# Reading an interface: a minibinder for a CoA-binding protein

The target is a CoA-binding protein from Xanthomonas, possibly a single domain of it. Its site combines an exposed strand with a largely hydrophobic surface of neighbouring strands and helices.

Target sequence: MSTYHLQQVFRPSTVAVVGGSPRERSAGRAVVRNLRAAGFPGRIGWVSPRYSEIDGVRTVARLTDLPWVPDLVVITAPARIVPRIVSIAARRGVAAAIILTAGLGSGPGSPAARMESAARAKGMRIFTLLYFHAMTPELQLI

The starting minibinder, 66 residues long: MKDYFVFINRQSGGVFAFEVDPDADPDDPPAAILIPATDSDPELDRYLQRHRRQLYRLLRRLLGRR

Predicted starting complex, target first:
């Protein structure tokens, strides 16, 4: 069903954030902080293999350590491991993933190609999300 | 200075770009630019366009304003 997983992107009941550290510029930390500040009414899981707690929030080491299947996974982990995370999420029945990771590349063998293949094998929808900062339309298309 | 969210469907190649204006009403989102993929499900891209307000709201929650 082409639209089956899209409601879970827009209105997830459960979100798991994969990645993050106590560093100021950690994208995973920012996402968790933003979801909490926005008053997200559902459950937030946080997967961070190197830290058991960040900002007073408990994490788990692996996505499979969550006792529930997230509606949406937000991935901030390094590009080299993104395809593995996508594969695990797809096998668990996660409906959708949004990848914030830079440097996924293109072409055969790239992390982008591998993550797309892993998701397609299970019908999981994947998206990338970029944020641009521009003075005028011609300045900063990244 | 303008900020943009660019949301890409990795299986279709469809691209949705939203201008982010922190002073604008979040219930009146800016226009989305849609560049549909040539070899994917165009109904998914139409569904995303139809629900662009909800998508924009989610993206704001994920990325914040700072």
């Amino acid at each position: 069903m082409s639209t089956y997983h899209l409601q879970q992107v827009f209105r997830p009941s459960t979100v798991a954030v994969v990645g993050g550290s106590p560093r100021e510029r950690s994208a995973g930390r920012a996402v968790v902080r933003n979801l909490r500040a926005a008053g997200f009414p559902g459950r937030i899981g946080w997967v961070s293999p190197r830290y058991s707690e960040i900002d007073g929030v408990r994490t788990v080491a692996r996505l499979t350590d969550l006792p529930w299947v997230p509606d949406l996974v937000v991935i901030t982990a390094p590009a080299r491991i993104v395809p593995r995370i996508v594969s695990i999420a797809a096998r668990r029945g996660v409906a959708a993933a949004i990848i914030l990771t830079a440097g996924l590349g293109s072409g055969p063998g790239s992390p982008a190609a591998r993550m797309e293949s892993a998701a397609r094998a299970k019908g999981m929808r994947i998206f990338t999300l970029l944020y641009f900062h521009a003075m005028t339309p011609e300045l900063q298309l990244i | 200075m303008k900020d943009y969210f660019v949301f890409i469907n990795r299986q279709s190649g469809g691209v949705f770009a939203f201008e982010v204006d922190p002073d604008a009403d979040p219930d009146d989102p800016p226009a989305a630019i849609l560049i549909p993929a040539t070899d994917s499900d165009p109904e998914l891209d139409r569904y995303l366009q139809r629900h662009r307000r909800q998508l924009y709201r989610l993206l704001r929650r994920l990325l914040g304003r700072r």

The binder's first strand pairs with the target's through backbone hydrogen bonds, while its helix lies across target L6, F10, L35 and L129. All structures and binding outcomes here come from computation rather than measurement.

Each variant is built on the running best, initially the starting design, and compared with it. Residues belong to the binder unless marked as the target's.

## Variant 1

Q: Assume Y47->S/H51->Y/L62->E/L63->N is introduced. Is binding predicted to drop?

A: Yes, it is predicted to drop sharply. In the starting helix, Y47 rests on target T3, L6 and F10, L62 on target L35 and V74, and L63 on target L129 and Y131. The variant has no reliable placement, plausibly because polar side chains suit these greasy surfaces poorly.

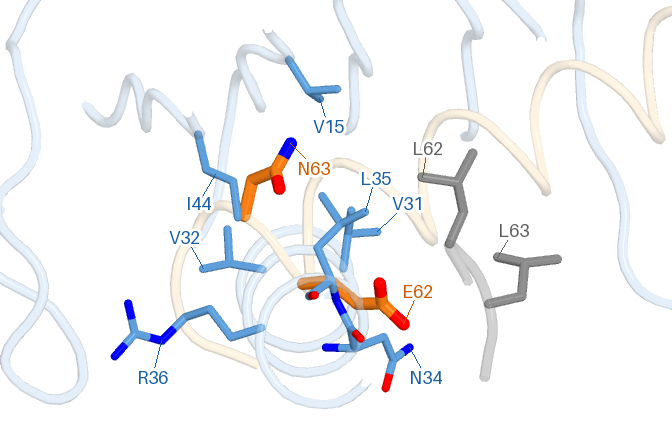
L63->N/L62->E is overlaid on the earlier pose near target V31, N34 and L35, with old side chains gray, new ones orange and target residues blue. These views use one predicted model apiece and draw its polar contacts as dashes; a bond that most other predictions lack is treated as absent in the text.

## Variant 2

Q: What's the predicted binding outcome of Y47->Q/L62->V?

A: No meaningful shift, so the starting design stays. Q47 touches only target L6, while V62 keeps the backbone hydrogen bond to target N34 and meets target V31, V74 and L100. A smaller hydrophobic residue seems acceptable at 62.

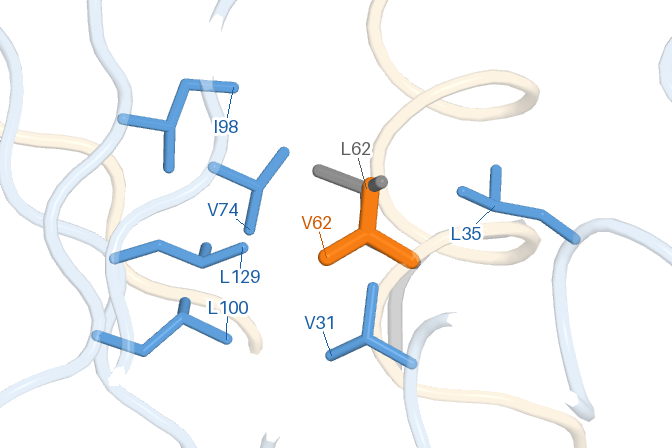
L62->V sits among target V31, L35, V74 and L100.

## Variant 3

Q: Would D3->T/Q11->E/H51->Q/L58->Y strengthen the binder's grip?

A: No, the predicted grip weakens greatly. D3 normally hydrogen-bonds to target Y131 and H133, and Q11 to the backbone of target M124, at opposite ends of the paired strand. Disturbing these ties may matter, as may enlarging L58 against target F10, but the variant's pose is too uncertain to tell.

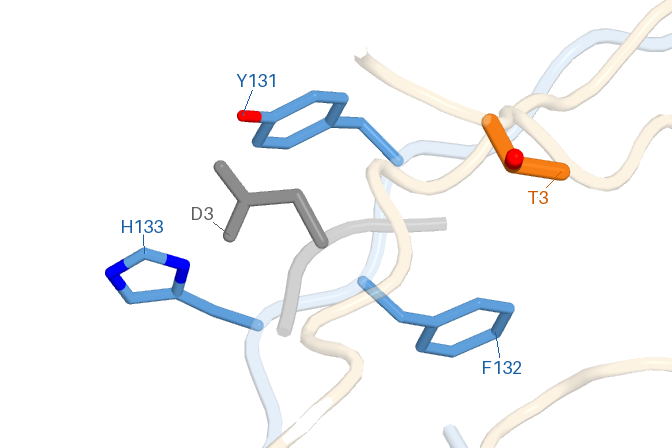
D3->T is overlaid on the earlier pose beside target Y131, F132 and H133.

## Variant 4

Q: Assume L48->V is made. Is binding predicted to drop?

A: No, it's predicted to rise, and this becomes the running best. The shorter valine gives up leucine's contact with target F10. Elsewhere, E43 gains a salt bridge to target R125, L58 reaches target L72, and L62 reaches target L129. Less bulk may let the helix settle more closely.

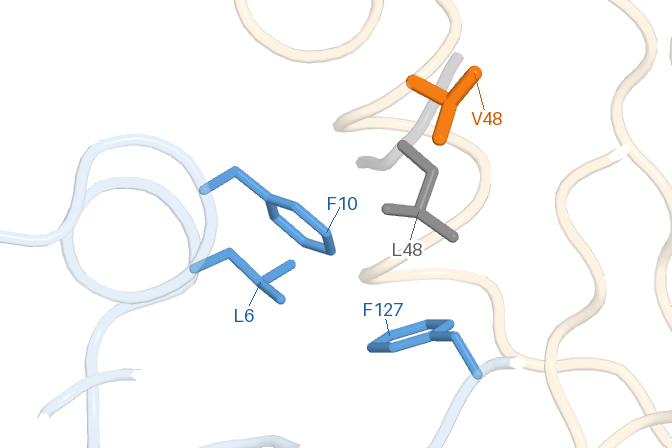
L48->V appears with target L6, F10 and F127.

## Variant 5

Q: What's the computed outcome of R10->Y/Q11->V/E43->Y/Y47->W?

A: A large reduction in binding, with no dependable pose. The changes remove the charges behind the salt bridges from R10 to target E116 and from E43 to target R125. Valine also lacks the amide that Q11 offers target M124, and tryptophan adds bulk near target F10. Their separate effects are unknown.

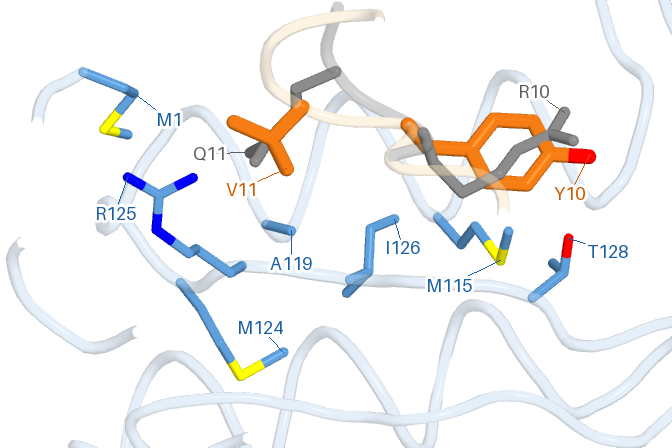
R10->Y/Q11->V is drawn near target M115, M124, R125 and I126.

## Variant 6

Q: Would R10->L/H51->N tighten the hold on the target?

A: No, predicted binding stays roughly where it was, and neither change is kept. L10 loses the salt bridge to target E116 but retains the backbone bond to target I126 and packing against target F127 and T128, suggesting that the charge is dispensable. Position 51 makes no steady contact either way.

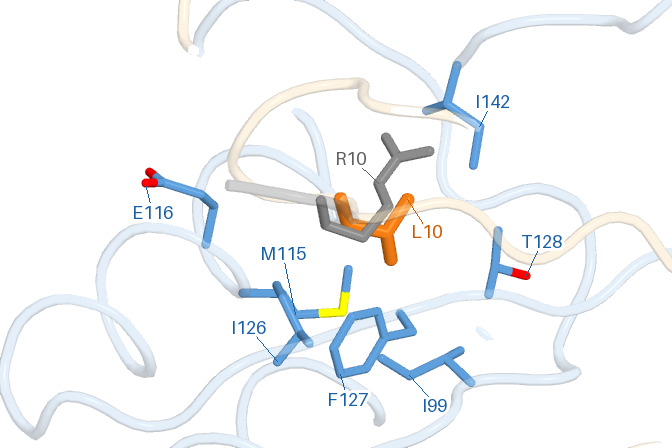
R10->L lies near target E116, I126, F127 and T128.

## Variant 7

Q: Suppose F7->M/L63->Y is introduced. Is binding predicted to fall?

A: Yes, it is predicted to fall steeply. M7 still meets target I98, F127 and L129 but misses target F10. Y63 keeps target L100 and L129 but loses target Y131, whose hydrogen bond with binder R65 also disappears. Tyrosine may fit poorly at the helix end, though neither change is tested alone.

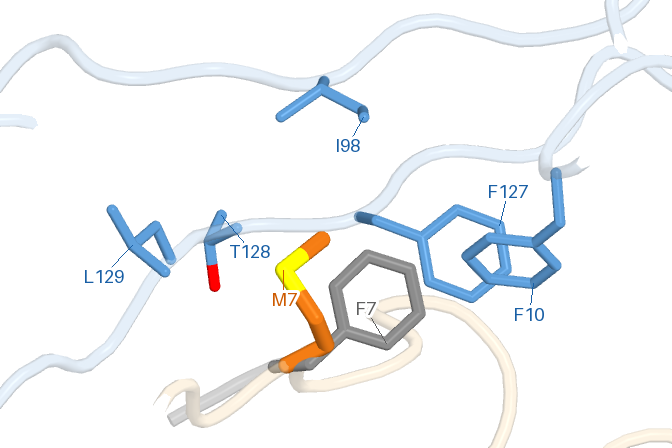
F7->M is shown with target F10, I98, F127 and L129.

## Variant 8

Q: What's the modelled binding outcome of F7->L?

A: No meaningful shift, and F7 stays. Leucine holds target F127 and L129 while giving up target F10 and I98. An aromatic ring thus appears optional here, and losing contact with target F10 is unlikely to explain the previous variant by itself.

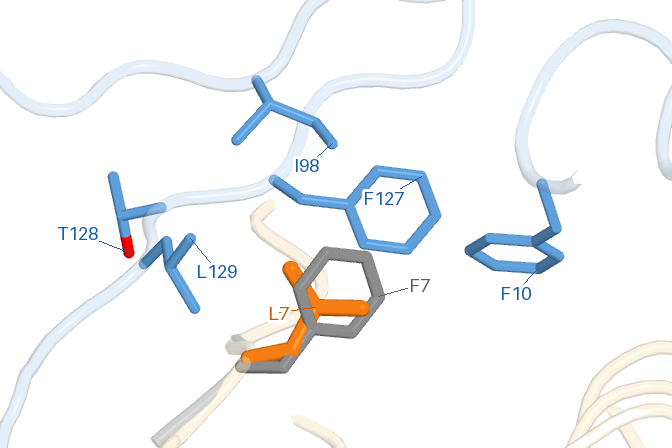
F7->L appears beside target F10, I98, F127 and L129.

## Variant 9

Q: Would K2->S/E43->R strengthen binding?

A: No, predicted binding is far weaker, and the binder cannot be placed with confidence. K2 bonds to target A134 through its backbone, which serine could also do. The likelier cause is the charge reversal at 43, which replaces the salt bridge to target R125 with possible repulsion.

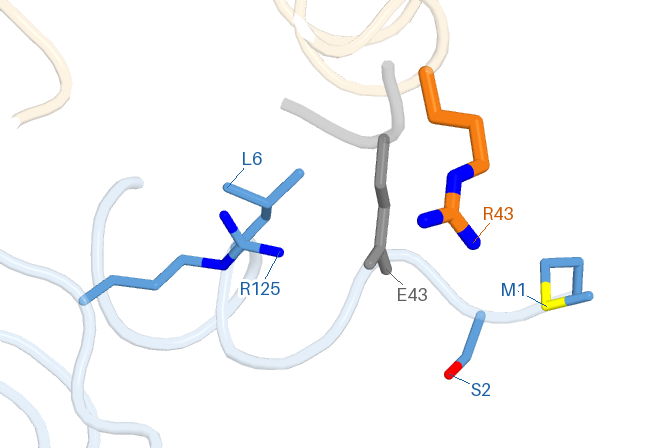
E43->R is drawn near target S2, L6 and R125.

## Variant 10

Q: Assume S12->T/F18->Q/T38->P/Q54->A is introduced. Is binding expected to drop?

A: Yes, a drop is predicted. A54 touches target R11 as glutamine does, and the other changed positions have no steady target contact. Yet D41 loses its salt bridge to target R125, and L58 leaves target L72. Removing a hydrophobic ring or stiffening a loop might alter the binder's own fold.

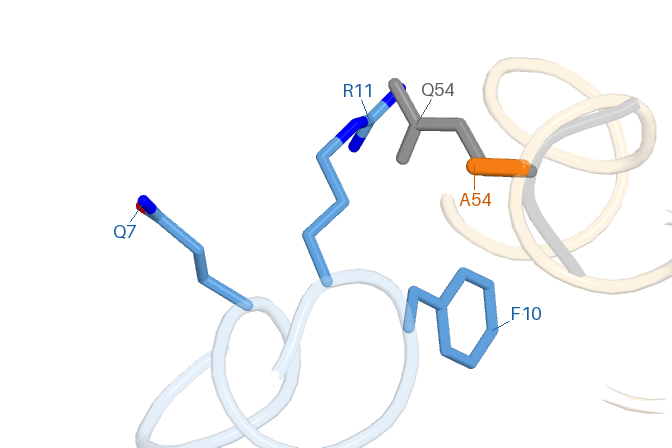
Q54->A sits near target Q7, F10 and R11.

## Variant 11

Q: What's the predicted outcome of F5->Y/Q54->A?

A: An improvement in binding, and both changes enter the running best. Position 5 still lies against target Y131, and position 54 against target R11, so these contacts do not explain the gain. Elsewhere, I35 meets target L141, L58 meets target P12, and the L63 backbone bonds to target N34.

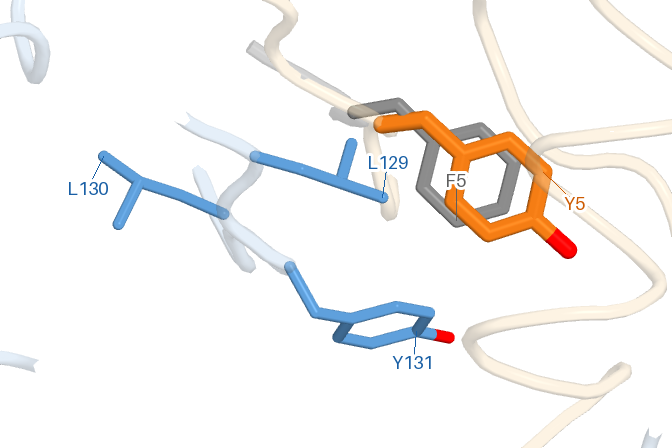
F5->Y lies alongside target L129, L130 and Y131.

## Variant 12

Q: Would I8->V/R10->Y/L44->V/L62->V strengthen the grip?

A: No, modelled binding stays about level, and the running best stands. V8 and Y10 preserve the backbone bonds to target T128 and I126, with the tyrosine against target A112 and M115. V44 loses target F127, while V62 trades target L35, V74 and I98 for V31. These positions appear to tolerate different hydrophobic shapes.

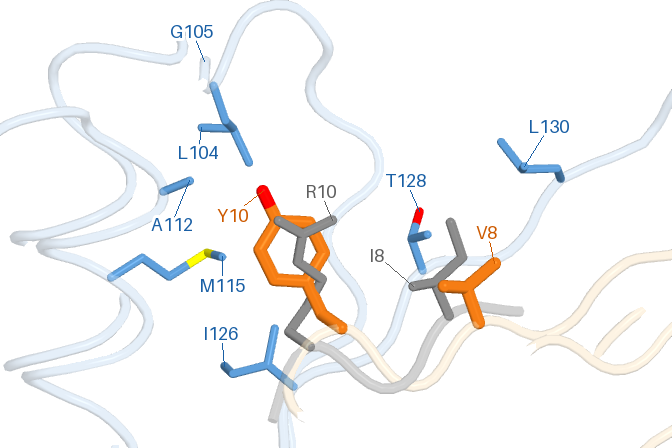
R10->Y/I8->V is shown with target A112, M115, I126 and T128.

## Variant 13

Q: Suppose D3->R/R10->Y/Q11->N/L58->F is made. Is binding predicted to drop?

A: Yes, the predicted drop is large, and no trustworthy pose emerges. Y10 is tolerated in variant 12, so suspicion falls on the others. They alter the side chains that hydrogen-bond to target Y131, H133 and M124, and put a ring where L58 fits against target P12 and L72.

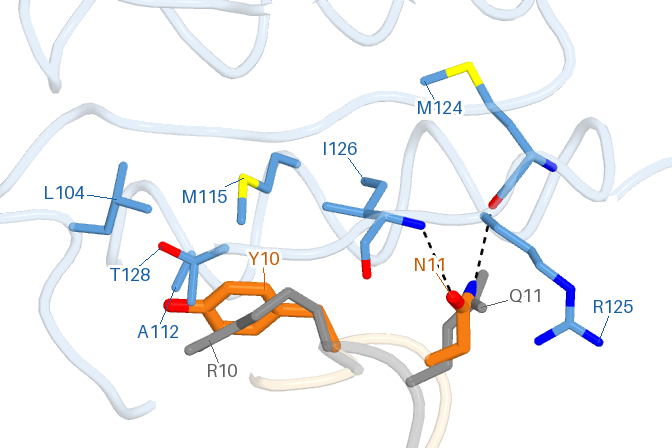
R10->Y/Q11->N appears near target M115, M124, R125 and I126.

## Variant 14

Q: What's the computed binding outcome of Y5->F/V6->L/R10->L/A32->P?

A: An improvement, and all four changes carry forward. L6 adds packing against target L130 to its backbone bond there. L10 gives up target M115 and E116 but reaches target I99. F5 stays on target Y131, and P32 has no steady contact. Better hydrophobic coverage along the strand is a plausible cause, though no change is isolated.

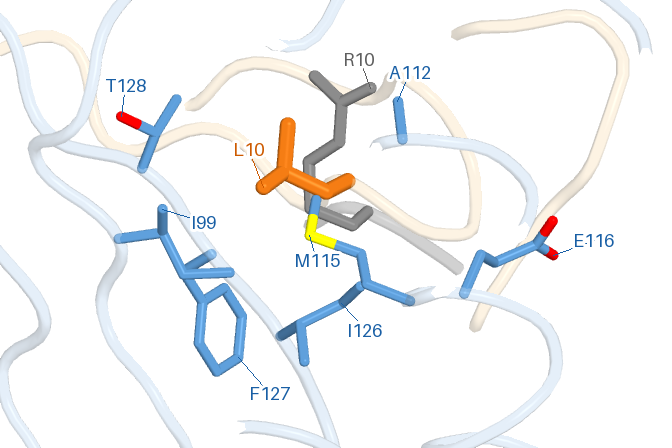
R10->L sits among target I99, E116, I126 and T128.

## Variant 15

Q: Would K2->R strengthen how the binder grips the target?

A: No, predicted binding is about the same, and K2 stays. Both residues carry a positive charge and bond to target A134 backbone to backbone, an interaction that should depend little on the side chain.

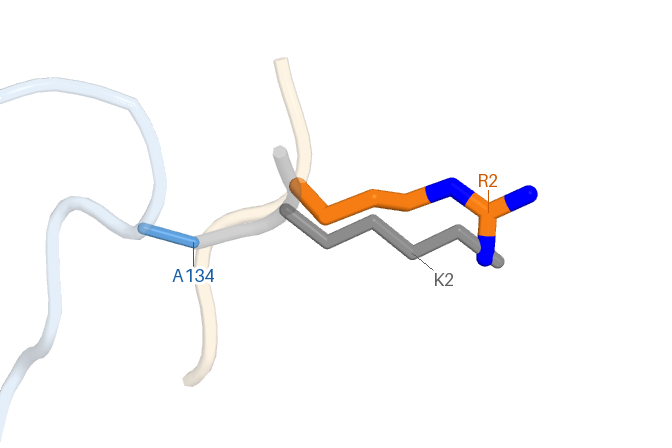
K2->R is drawn beside target A134.

## Variant 16

Q: Assume L6->V/A31->P is introduced. Is binding predicted to drop?

A: No, it's predicted to stay level, and the running best is unchanged. V6 loses packing against target L130 and L141 but keeps its backbone bond and its contact with target F132. Position 31 makes no lasting contact. Leucine at 6 therefore seems unlikely to explain variant 14 alone.

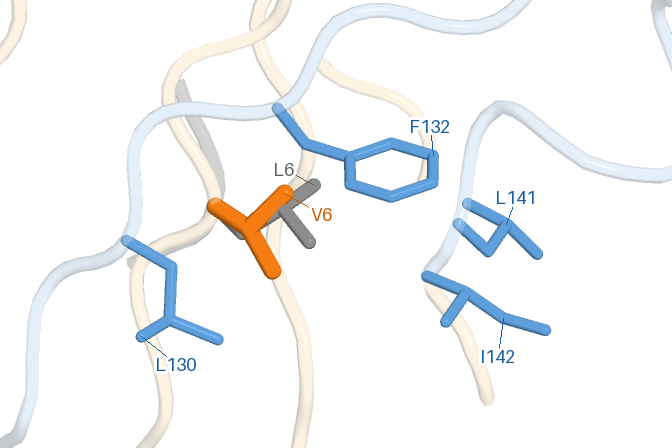
L6->V appears with target L130, F132 and L141.

## Variant 17

Q: What's the predicted outcome of K2->R/Y4->L/I33->L/A37->G?

A: Improved binding, making this the running best. L4 keeps the backbone bond to target F132 but sheds tyrosine's packing on target F132, A134 and L139. R2 only grazes target A134, and positions 33 and 37 lack steady contacts. Meanwhile, D3 bonds to the backbone of target A134 and V20 meets target Y131, hinting at a useful rearrangement near the binder's N-terminus.

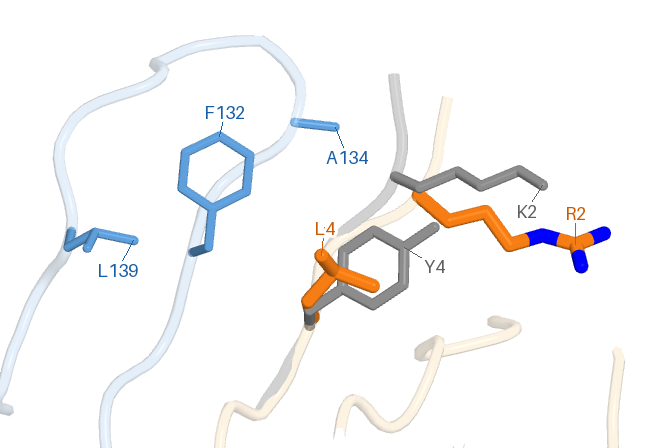
Y4->L/K2->R lies near target F132, A134 and L139.

## Variant 18

Q: Would A54->W tighten the grip?

A: No, computed binding stays roughly where it was, so A54 remains. Tryptophan keeps the contact with target R11 and adds target F10. Covering more surface here brings no evident benefit.

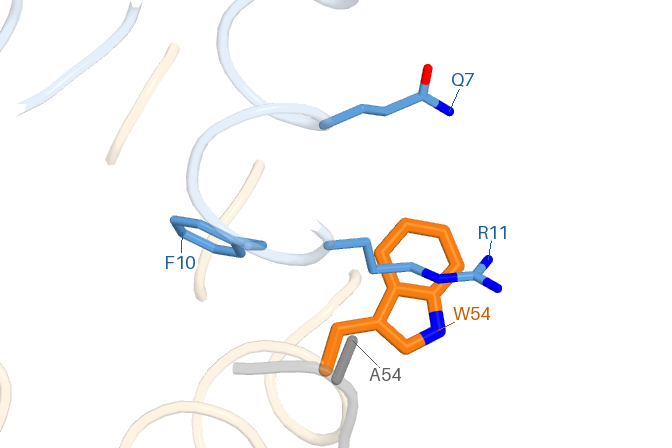
A54->W is shown beside target Q7, F10 and R11.

## Variant 19

Q: Assume F7->Y/A54->I/L59->M/L62->F is made. Is binding predicted to drop?

A: Yes, it is predicted to drop sharply, leaving no reliable pose. In the running best, F7 rests on target I98 and F127, L59 on target L129, and L62 on target L35 and L129. An added hydroxyl and reshaped or larger side chains may crowd this hydrophobic patch.

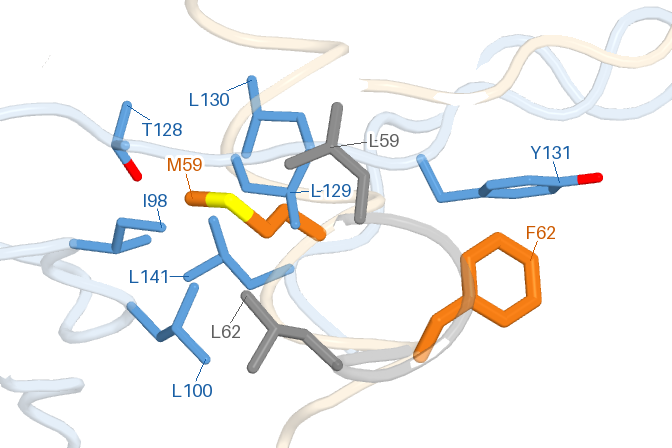
L62->F/L59->M is overlaid on the earlier pose near target I98, L100, L129 and Y131.

## The resulting design

The overall best is variant 17, predicted to bind far better than the start and modelled with a confident interface. It carries K2->R/Y4->L/V6->L/R10->L/A32->P/I33->L/A37->G/L48->V/Q54->A.

Final sequence: MRDLFLFINLQSGGVFAFEVDPDADPDDPPAPLLIPGTDSDPELDRYVQRHRRALYRLLRRLLGRR

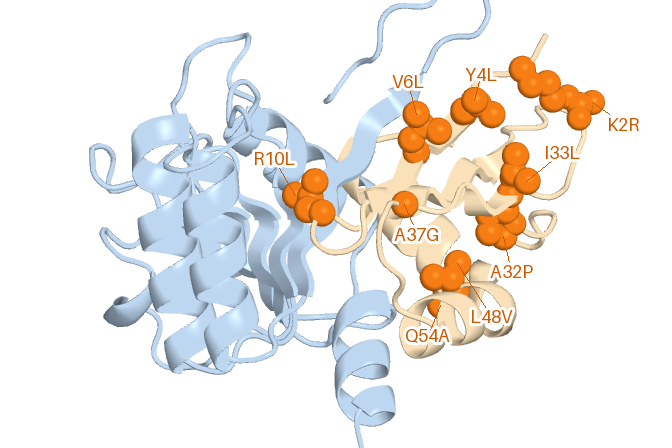
The whole final complex shows the target in pale blue and the binder in pale orange, with side chains that differ from the start as orange spheres.

## What this target wants

The predictions favor a strand whose backbone at positions 4, 6, 8 and 10 pairs with target F132, L130, T128 and I126. Leucine, isoleucine or valine suits this row, and position 10 needs no positive charge. Between them, an aromatic residue at 5 covers target Y131, and phenylalanine or leucine at 7 covers target F127. The hydrogen-bonding side chains of D3 and Q11 look worth keeping at either end: every variant replacing them fares far worse, although always alongside other changes.

On the helix, the predictions favor moderate hydrophobic bulk. L44, Y47, V48 and L55 surround target F10 in the final model, L58 meets target P12 and L72, and L59, L62 and L63 gather on target L129. Valine outperforms leucine at 48, the only gain traced to a single change, while position 54 accepts small or large residues. Acidic D41 and E43 complement target R125.

The predictions argue against a positive charge at 43, polar residues at 62 and 63, and aromatic rings at 58, 62 or 63. These warnings all come from combined changes, but together they point toward aliphatic side chains on the helix's far end and acidic ones at its start.